The surface this antibody Fv covers is a short helix on a bacterial FeS-binding protein, along with the loop and strand that follow it. No experimental measurements are involved: structures and binding effects alike are computational predictions.

Target sequence: MSNVRIHLTFPDIESRKPVIYEMGKTYNVITNIRRADMTEKTGWMDLEISGSDVDIDKAIDYLKNKKIMVSPIEGDVIE

Starting Fv: VH: QVQLVQSGPEVKKPGTSMKISCKASGFTLTDYNVQWVRQARGQRLEWIGWILGLSGNTNYAQKFQERVTITRDMSTSTAYMELSSLRSEDTAVYYCAAENYNIIAMDYWGQGTLVTVSS VL: DIQMTQSPSSLSASVGDRVTITCRASQSISSKLNWYQQKPGRAPKLLIYAASSLQSGVPSRFSGSGSGTDFTLTISSLQPEDFATYYCQQNLGPLTTFGQGTKLEIK

Here is the predicted structure of the unmutated complex.
């Protein structure tokens, strides 16, 4: 069971669909929204994902396929 | 004004199939995960499976995997659950419920559909 | 599968009593736990979501607490309309499971 933190940027209004919820139901991962700021046009979110490395990779690929920008939170390194 | 309305009760013979409809009124299915749950008389709630409103992806409890099909029609805002190879132990009230993406809980439930399986 | 065990399976209580119902998960589910009330012949009704958040329209005498594996539903002063069966539901990942239910009866 691994735990990763990522920063998501939603570039347009279409990216506001409930993709995080559907990702969490589609892949065997646990998600936790740590912070978010969503407007009518764009938004961002800090998301924590827990699961196997394989399942986390699948979930992140799903987000990238939805054209969501995924950035690691390197300053939030696991001690 | 938000509600889920299910099709009426059914009486079925063993070995046949049944299909229940669940029509959403006052909202669209895109922001909901439609869940299917059954309850035999005097028994606990038993989860069957779900369908995601936006993608249409499904997931089924292992017990039902070989016999259940859940679908939806976005143009009519209606979800369907079909259970095949019916047995007497499938006699139950079948509920659809809408899981809200924001609170992640089933905040709207259909009225239930009694399906009786008898020879 | 994550198993959910409710305790007690049934209890008798009087109007005005404080009632506590517990739910234990076979593994940690964080706070991904919902409570439902069901009266005979009726569909379940959501009471509590995310372990402790009260659903709109639900009386404030209902409260939820807990995290991880142990969760509690409390009714602070029991009313006649509260006699029902109560279910917990874990919703950690793609699959969900319900507890076996707790039947609350008039003493």
């Amino acid at each position: 069971m691994s735990n990763v933190r990522i920063h998501l940027t939603f570039p347009d209004i279409e990216s506001r669909k409930p993709v995080i919820y559907e990702m969490g139901k589609t892949y065997n991962v646990i998600t936790n929204i740590r912070r978010a700021d969503m407007t009518e046009k764009t938004g961002w979110m800090d998301l924590e994902i827990s699961g196997s490395d394989v399942d986390i990779d699948k979930a992140i690929d799903y987000l990238k396929n939805k054209k969501i920008m995924v950035s690691p939170i390197e300053g939030d390194v696991i001690e | 004004q938000v509600q889920l309305v299910q099709s009426g009760p059914e009486v079925k013979k063993p070995g046949t199939s049944m299909k229940i409809s669940c029509k959403a009124s006052g909202f669209t299915l895109t922001d909901y995960n439609v869940q299917w749950v059954r309850q035999a008389r005097g028994q606990r709630l038993e989860w069957i499976g779900w369908i995601l409103g936006l993608s249409g992806n499904t997931n089924y409890a292992q017990k039902f995997q070989e016999r259940v099909t859940i679908t939806r029609d976005m143009s009519t805002s209606t979800a369907y659950m079909e259970l095949s190879s019916l047995r007497s132990e499938d006699t139950a009230v079948y509920y659809c419920a809408a899981e809200n993406y924001n609170i992640i809980a089933m905040d709207y439930w259909g009225q239930g559909t009694l399906v009786t399986v008898s020879s | 599968d994550i198993q959910m065990t409710q305790s007690p399976s049934s209890l008798s209580a009087s109007v005005g009593d404080r009632v506590t119902i517990t739910c234990r998960a076979s593994q940690s589910i964080s706070s991904k736990l919902n409570w439902y009330q069901q009266k005979p012949g009726r569909a379940p009704k959501l009471l509590i979501y995310a372990a402790s958040s009260l659903q709109s329209g639900v009386p404030s005498r209902f409260s939820g607490s807990g995290s991880g594996t142990d969760f509690t539903l409390t009714i602070s002063s029991l009313q006649p309309e509260d006699f029902a069966t109560y279910y917990c539901q874990q919703n950690l990942g793609p699959l969900t499971t319900f507890g076996q239910g707790t039947k609350l009866e008039i003493k």

Residues are numbered sequentially along each chain, not by an antibody scheme. At the start, the heavy chain meets the helix around target Tyr21, Glu22 and Lys25, while the light chain reaches from Lys25 to target Ile30 and Thr31. Each variant is built on, and compared with, the best design so far, called the parent.

What does light-chain p.Asn91Gly do? The asparagine, in CDR-L3, hydrogen-bonds to target Lys25.

Result: Predicted binding is essentially unchanged, and the parent stays. Gly91 bonds to the same lysine through its backbone, so the side chain seems dispensable.

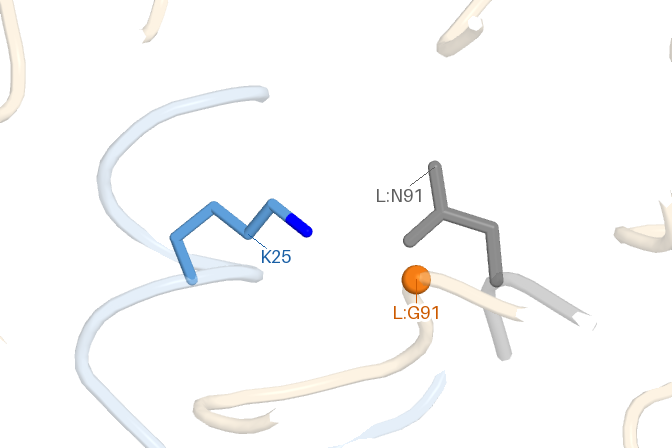
Light-chain p.Asn91Gly beside target Lys25, with the old side chain gray, the new residue orange and the target blue. Each close-up shows one of several predicted models, with close polar atoms joined by dashes; the discussion ignores those that don't recur across predictions.

How about light-chain p.Ser30Gln? This CDR-L1 serine has no consistent contact with the target.

Result: Predicted binding holds level, and the substitution is not kept. The glutamine grazes target Ile30 and Thr31, while heavy-chain Leu54 and Ser55 lose their hydrogen bonds to target Glu22.

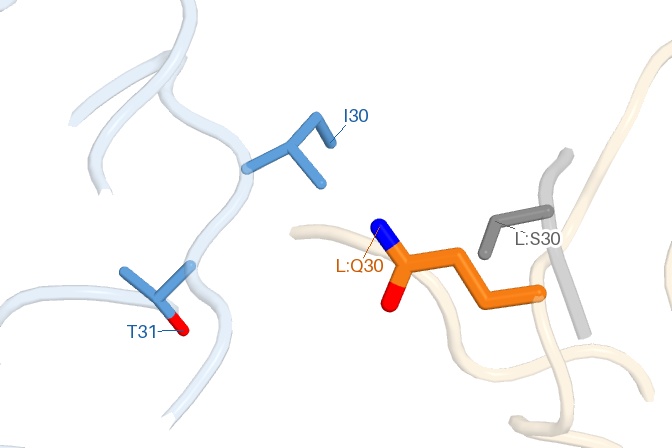
Light-chain p.Ser30Gln near target Ile30 and Thr31.

What follows from light-chain p.Gly93Phe? The glycine's backbone, in CDR-L3, hydrogen-bonds to target Lys25.

Result: The substitution is predicted to diminish binding. The complex cannot be modelled reliably, but a bulky ring may not fit where the backbone runs so close to the target.

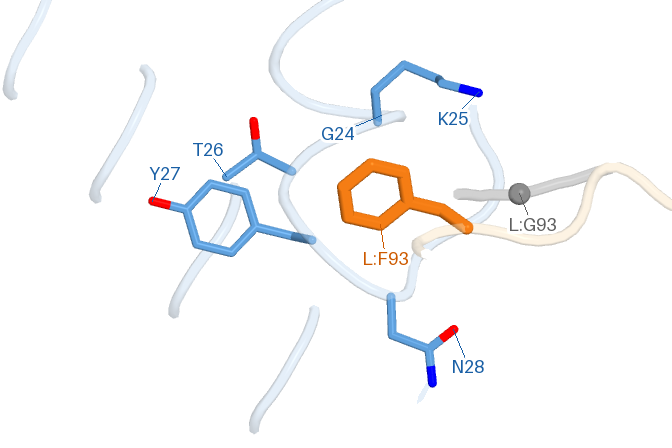
Light-chain p.Gly93Phe with target Gly24 through Asn28.

What if heavy-chain p.Leu52Gln, p.Ser55Asp and p.Glu99His come together? In CDR-H2, Leu52 rests against target Glu22 and Lys25, and Ser55 hydrogen-bonds to that glutamate. In CDR-H3, Glu99 touches and hydrogen-bonds to target Tyr21 and forms a salt bridge with the lysine.

Result: The trio is predicted to diminish binding greatly. No dependable structure emerges. Losing the salt bridge and placing an acid beside target Glu22 are plausible costs, though no single substitution can be blamed.

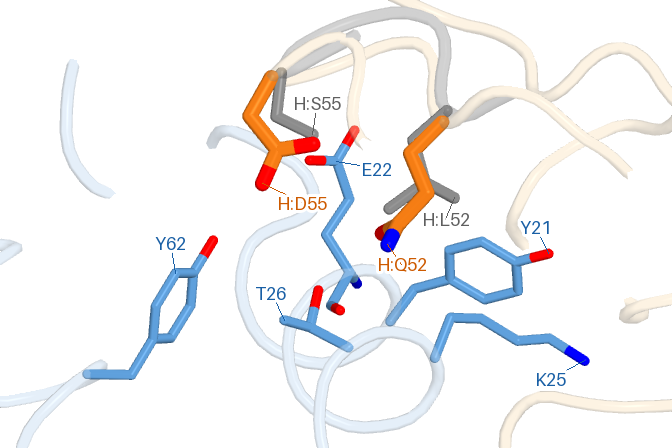
Heavy-chain p.Leu52Gln and p.Ser55Asp, overlaid on the parent's pose, near target Tyr21, Glu22 and Lys25.

How does heavy-chain p.Tyr101Asn fare? This CDR-H3 tyrosine lies against target Pro18, Tyr21 and Glu22, and hydrogen-bonds to the glutamate.

Result: Asparagine is predicted to diminish binding. Its placement is uncertain, but a small polar group probably cannot replace the ring's nonpolar surface.

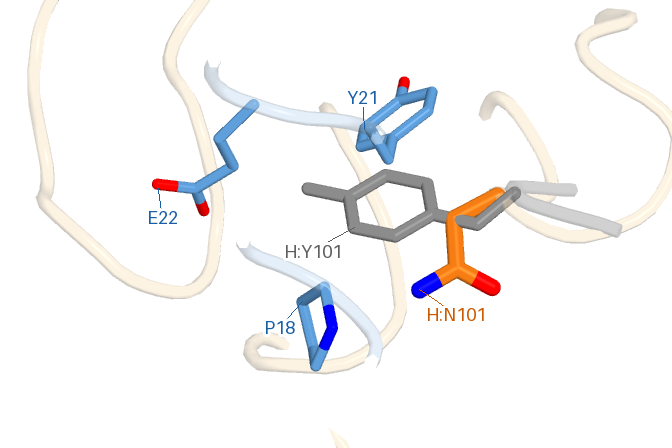
Heavy-chain p.Tyr101Asn with target Pro18, Tyr21 and Glu22.

What about heavy-chain p.Leu52Lys? It replaces the leucine lying against target Glu22 and Lys25.

Result: This one change is predicted to diminish binding sharply. The new contacts are unresolved. Although lysine could pair with the glutamate, the site likely suits a nonpolar group against the carbon stems of both target side chains.

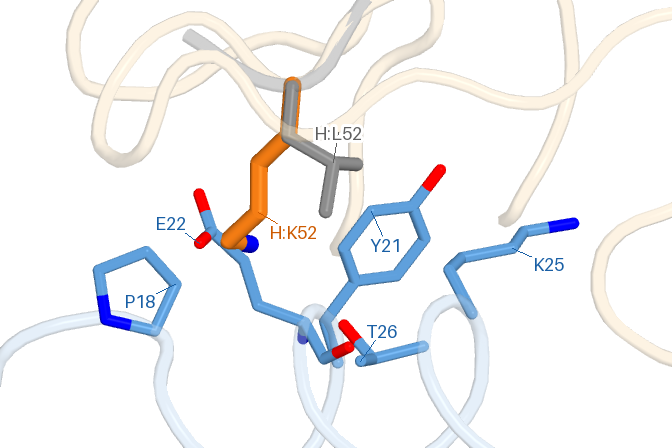
Heavy-chain p.Leu52Lys, overlaid on the parent's pose, near target Glu22 and Lys25.

What happens with heavy-chain p.Asn33Ile and p.Leu54Ile plus light-chain p.Leu92Val? Asn33, in CDR-H1, touches and hydrogen-bonds to target Tyr21. Leu54, in CDR-H2, meets target Glu22 through packing and a backbone hydrogen bond, and Leu92, in CDR-L3, leans on target Ile30.

Result: Together they are predicted to diminish binding. All the new side chains branch next to the backbone and might crowd their loops, but without a trustworthy model the cause stays open.

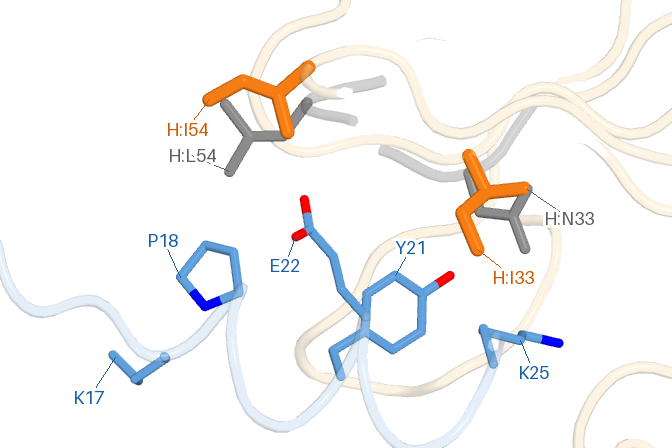
Heavy-chain p.Asn33Ile and p.Leu54Ile near target Pro18, Tyr21 and Glu22.

And heavy-chain p.Tyr101Arg? Here a long, charged side chain replaces the ring covering target Pro18, Tyr21 and Glu22.

Result: Arginine is predicted to diminish binding. Its position is unclear, but as with asparagine, the outcome suggests that this patch prefers a hydrophobic partner.

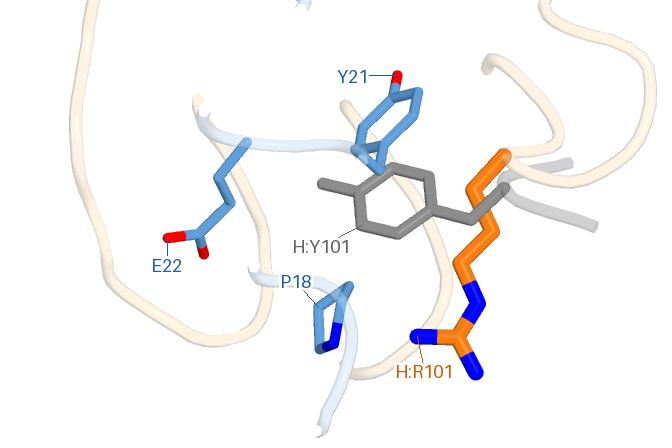
Heavy-chain p.Tyr101Arg with target Pro18, Tyr21 and Glu22.

What comes of heavy-chain p.Leu54Tyr with light-chain p.Asn91Gly and p.Leu92Ser? The old residues contact target Glu22, Lys25 and Ile30, respectively.

Result: The combination is predicted to boost binding and becomes the parent. Tyr54 keeps the contacts with target Glu22 and also reaches target Pro18. On the light chain, Gly91 bonds to target Lys25 through its backbone, Ser92 only brushes target Ile30, and Pro94 gains contact with target Tyr27. Aromatic rings sit well against proline, which may help, but the tyrosine is not tested alone.

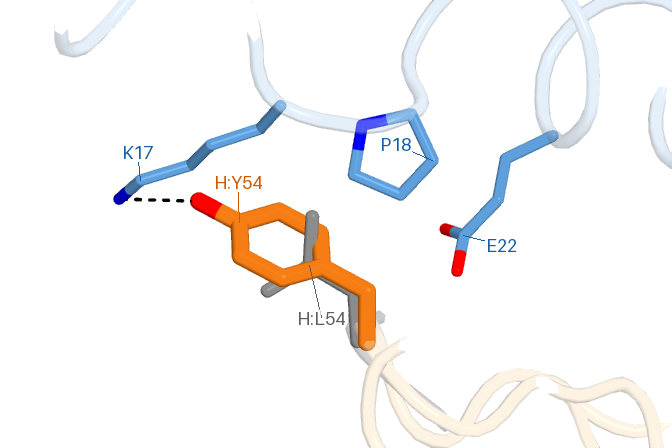
Heavy-chain p.Leu54Tyr near target Lys17, Pro18 and Glu22.

What does heavy-chain p.Asn33Gly do? It removes a side chain that touches and hydrogen-bonds to target Tyr21.

Result: Glycine is predicted to boost binding and is carried forward. Its backbone takes over the bond to target Tyr21, which heavy-chain Leu52 now touches too. Heavy-chain Tyr101 trades its contacts with target Pro18 and Glu22 for target Lys17. The vacated space may let the target's tyrosine settle closer.

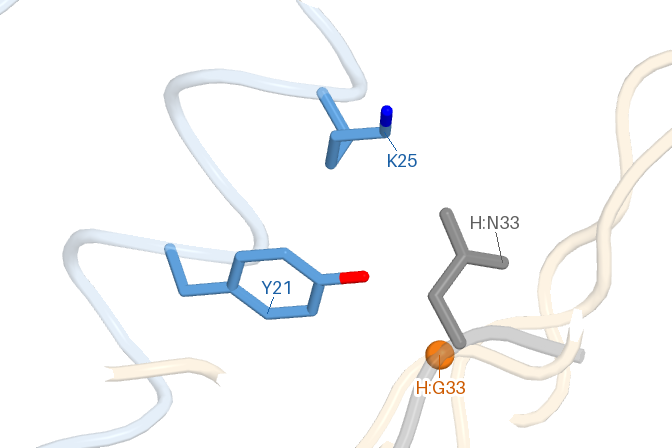
Heavy-chain p.Asn33Gly with target Tyr21 and Lys25.

How do heavy-chain p.Ser55Asp, p.Tyr101Trp and p.Ile104Met fare together? Ser55 hydrogen-bonds to target Glu22, Tyr101 covers target Lys17 and Tyr21, and the CDR-H3 isoleucine also presses on target Tyr21.

Result: They are predicted to diminish binding severely, and no reliable arrangement is found. Repulsion between aspartate and target Glu22 could contribute, as could disturbed packing around target Tyr21.

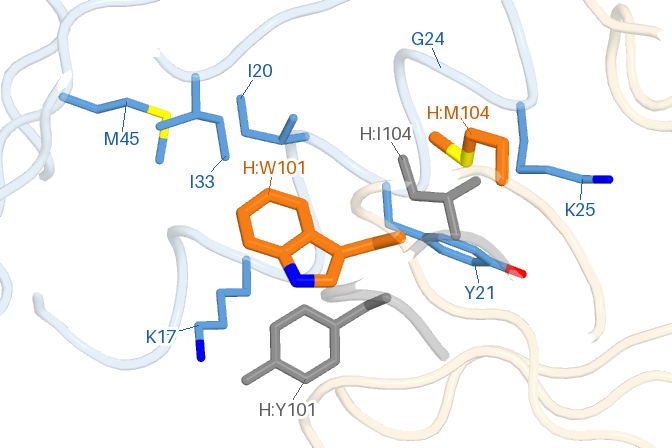
Heavy-chain p.Tyr101Trp and p.Ile104Met near target Lys17, Ile20 and Tyr21.

What does light-chain p.Ser30Gln do in the current parent? The serine now hydrogen-bonds to target Asn32.

Result: This time it is predicted to boost binding, giving a new parent. Gln30 lies against target Ile30 and hydrogen-bonds to target Asn32 and Ser50, while light-chain Lys32 gains a bond to that asparagine. The intervening substitutions may have positioned the loop so that the longer amide can reach these partners.

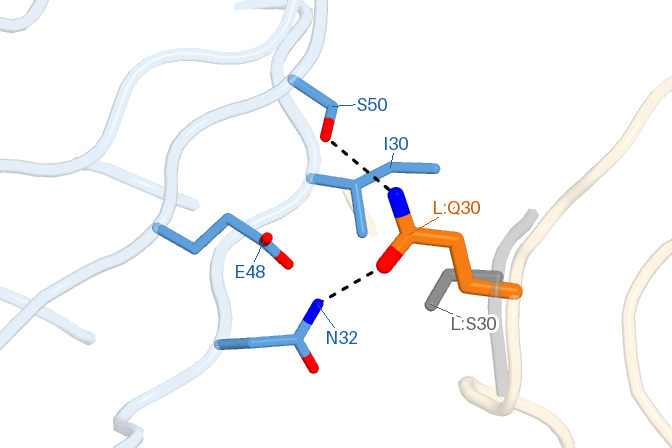
Light-chain p.Ser30Gln with target Ile30, Asn32, Glu48 and Ser50.

What about light-chain p.Pro94Glu? This CDR-L3 proline nestles against the target loop at Tyr27 and Asn28.

Result: Glutamate is predicted to diminish binding greatly. The Fv shifts, and Glu94 bonds backbone to backbone with target Thr26. Despite some new heavy-chain packing, heavy-chain Gly33 loses its bond to target Tyr21, and heavy-chain Leu52 leaves target Tyr21 and Lys25. Proline's rigidity probably helps hold the Fv in register.

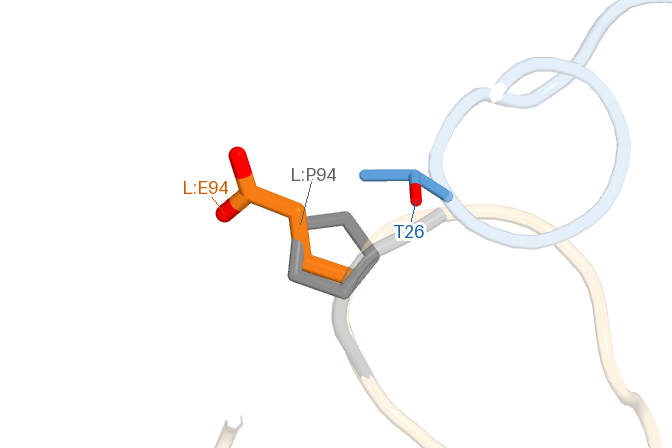
Light-chain p.Pro94Glu beside target Thr26, with the parent overlaid on the variant's pose.

How does heavy-chain p.Tyr101Ile compare? In this parent, the tyrosine touches target Lys17, Pro18 and Tyr21.

Result: Predicted binding is about the same, so tyrosine stays. Isoleucine covers the same residues, suggesting that hydrophobic contact, at least in this parent, matters more than the ring or its hydroxyl.

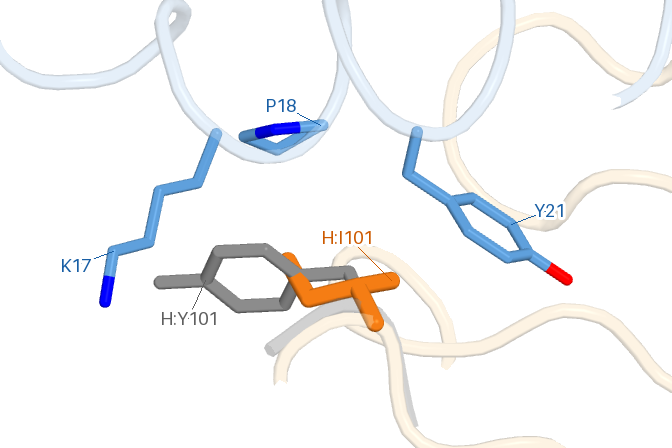
Heavy-chain p.Tyr101Ile with target Lys17, Pro18 and Tyr21.

What follows from heavy-chain p.Gly53Arg? This CDR-H2 glycine only skims target Glu22.

Result: The substitution is predicted to diminish binding. Arginine makes no firmer contact with the glutamate, and heavy-chain Gly33 loses its bond to target Tyr21, so the added bulk may disturb the neighbouring loop.

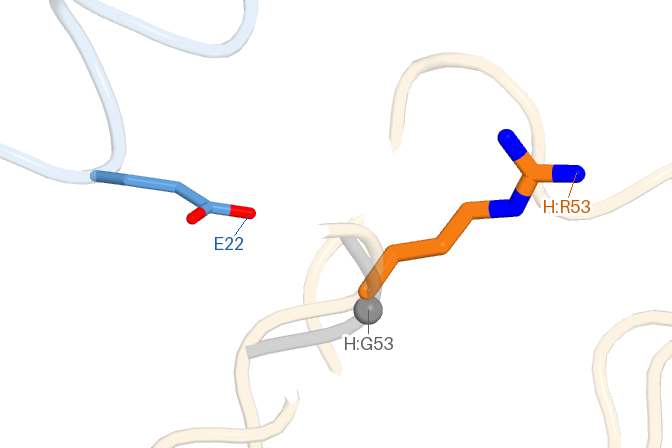
Heavy-chain p.Gly53Arg beside target Glu22.

What happens with light-chain p.Ser28Lys, p.Gly93Met and p.Pro94Trp? Ser28, in CDR-L1, grazes target Ile30. Gly93 now bonds backbone to backbone with target Gly24, and Pro94 meets target Tyr27 and Asn28.

Result: This set is predicted to diminish binding steeply. Lys28 stays peripheral, Met93 rests on target Ile30, and Trp94 covers target Lys25, Tyr27 and Asn28. Light-chain Gln30 and Lys32 lose their bonds to target Asn32, and that lysine also leaves target Ile30. The larger residues may displace CDR-L1, though their effects cannot be separated.

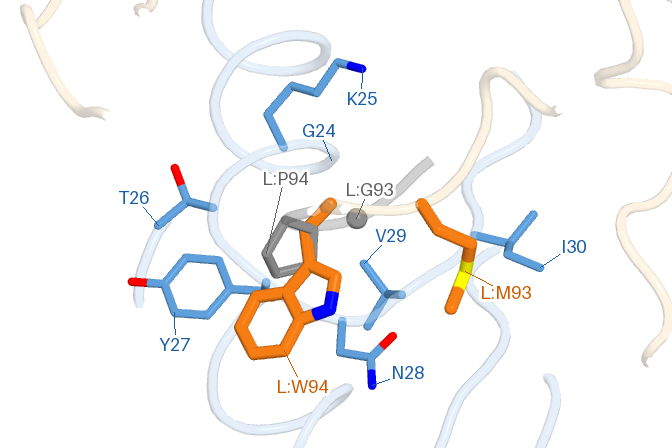
Light-chain p.Pro94Trp and p.Gly93Met with target Gly24 through Ile30.

The best design overall carries heavy-chain p.Asn33Gly and p.Leu54Tyr with light-chain p.Ser30Gln, p.Asn91Gly and p.Leu92Ser. Together these are predicted to boost binding greatly over the start, and the interface is modelled with confidence.

Final Fv: VH: QVQLVQSGPEVKKPGTSMKISCKASGFTLTDYGVQWVRQARGQRLEWIGWILGYSGNTNYAQKFQERVTITRDMSTSTAYMELSSLRSEDTAVYYCAAENYNIIAMDYWGQGTLVTVSS VL: DIQMTQSPSSLSASVGDRVTITCRASQSIQSKLNWYQQKPGRAPKLLIYAASSLQSGVPSRFSGSGSGTDFTLTISSLQPEDFATYYCQQGSGPLTTFGQGTKLEIK

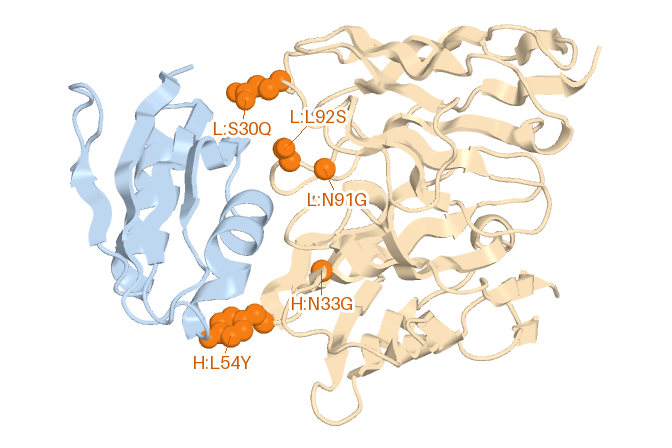
The whole final complex, with the target pale blue, the Fv pale orange and the side chains that differ from the start as orange spheres.

The predictions favor a binder that surrounds target Tyr21, Glu22 and Lys25. On the heavy chain, that means a tiny Gly33 offering its backbone, nonpolar Leu52, and a hydrophobic residue such as tyrosine or isoleucine at 101. Heavy-chain Trp50, Tyr54 and Ile104 add packing, Ser55 a neutral hydrogen-bonding group and Glu99 a salt bridge, though none is tested alone.

On the light chain, the predictions favor a compact CDR-L3, with Gly93 and Pro94 against the helix end and loop. Once the other retained substitutions are present, they also favor a long amide at 30 reaching target Asn32 and Ser50. They disfavor charge at heavy-chain 52, strongly polar residues at heavy-chain 101, bulk at heavy-chain 53 or light-chain 93, and replacing light-chain Pro94. Aspartate at heavy-chain 55 is also suspect, although it appears only in combinations.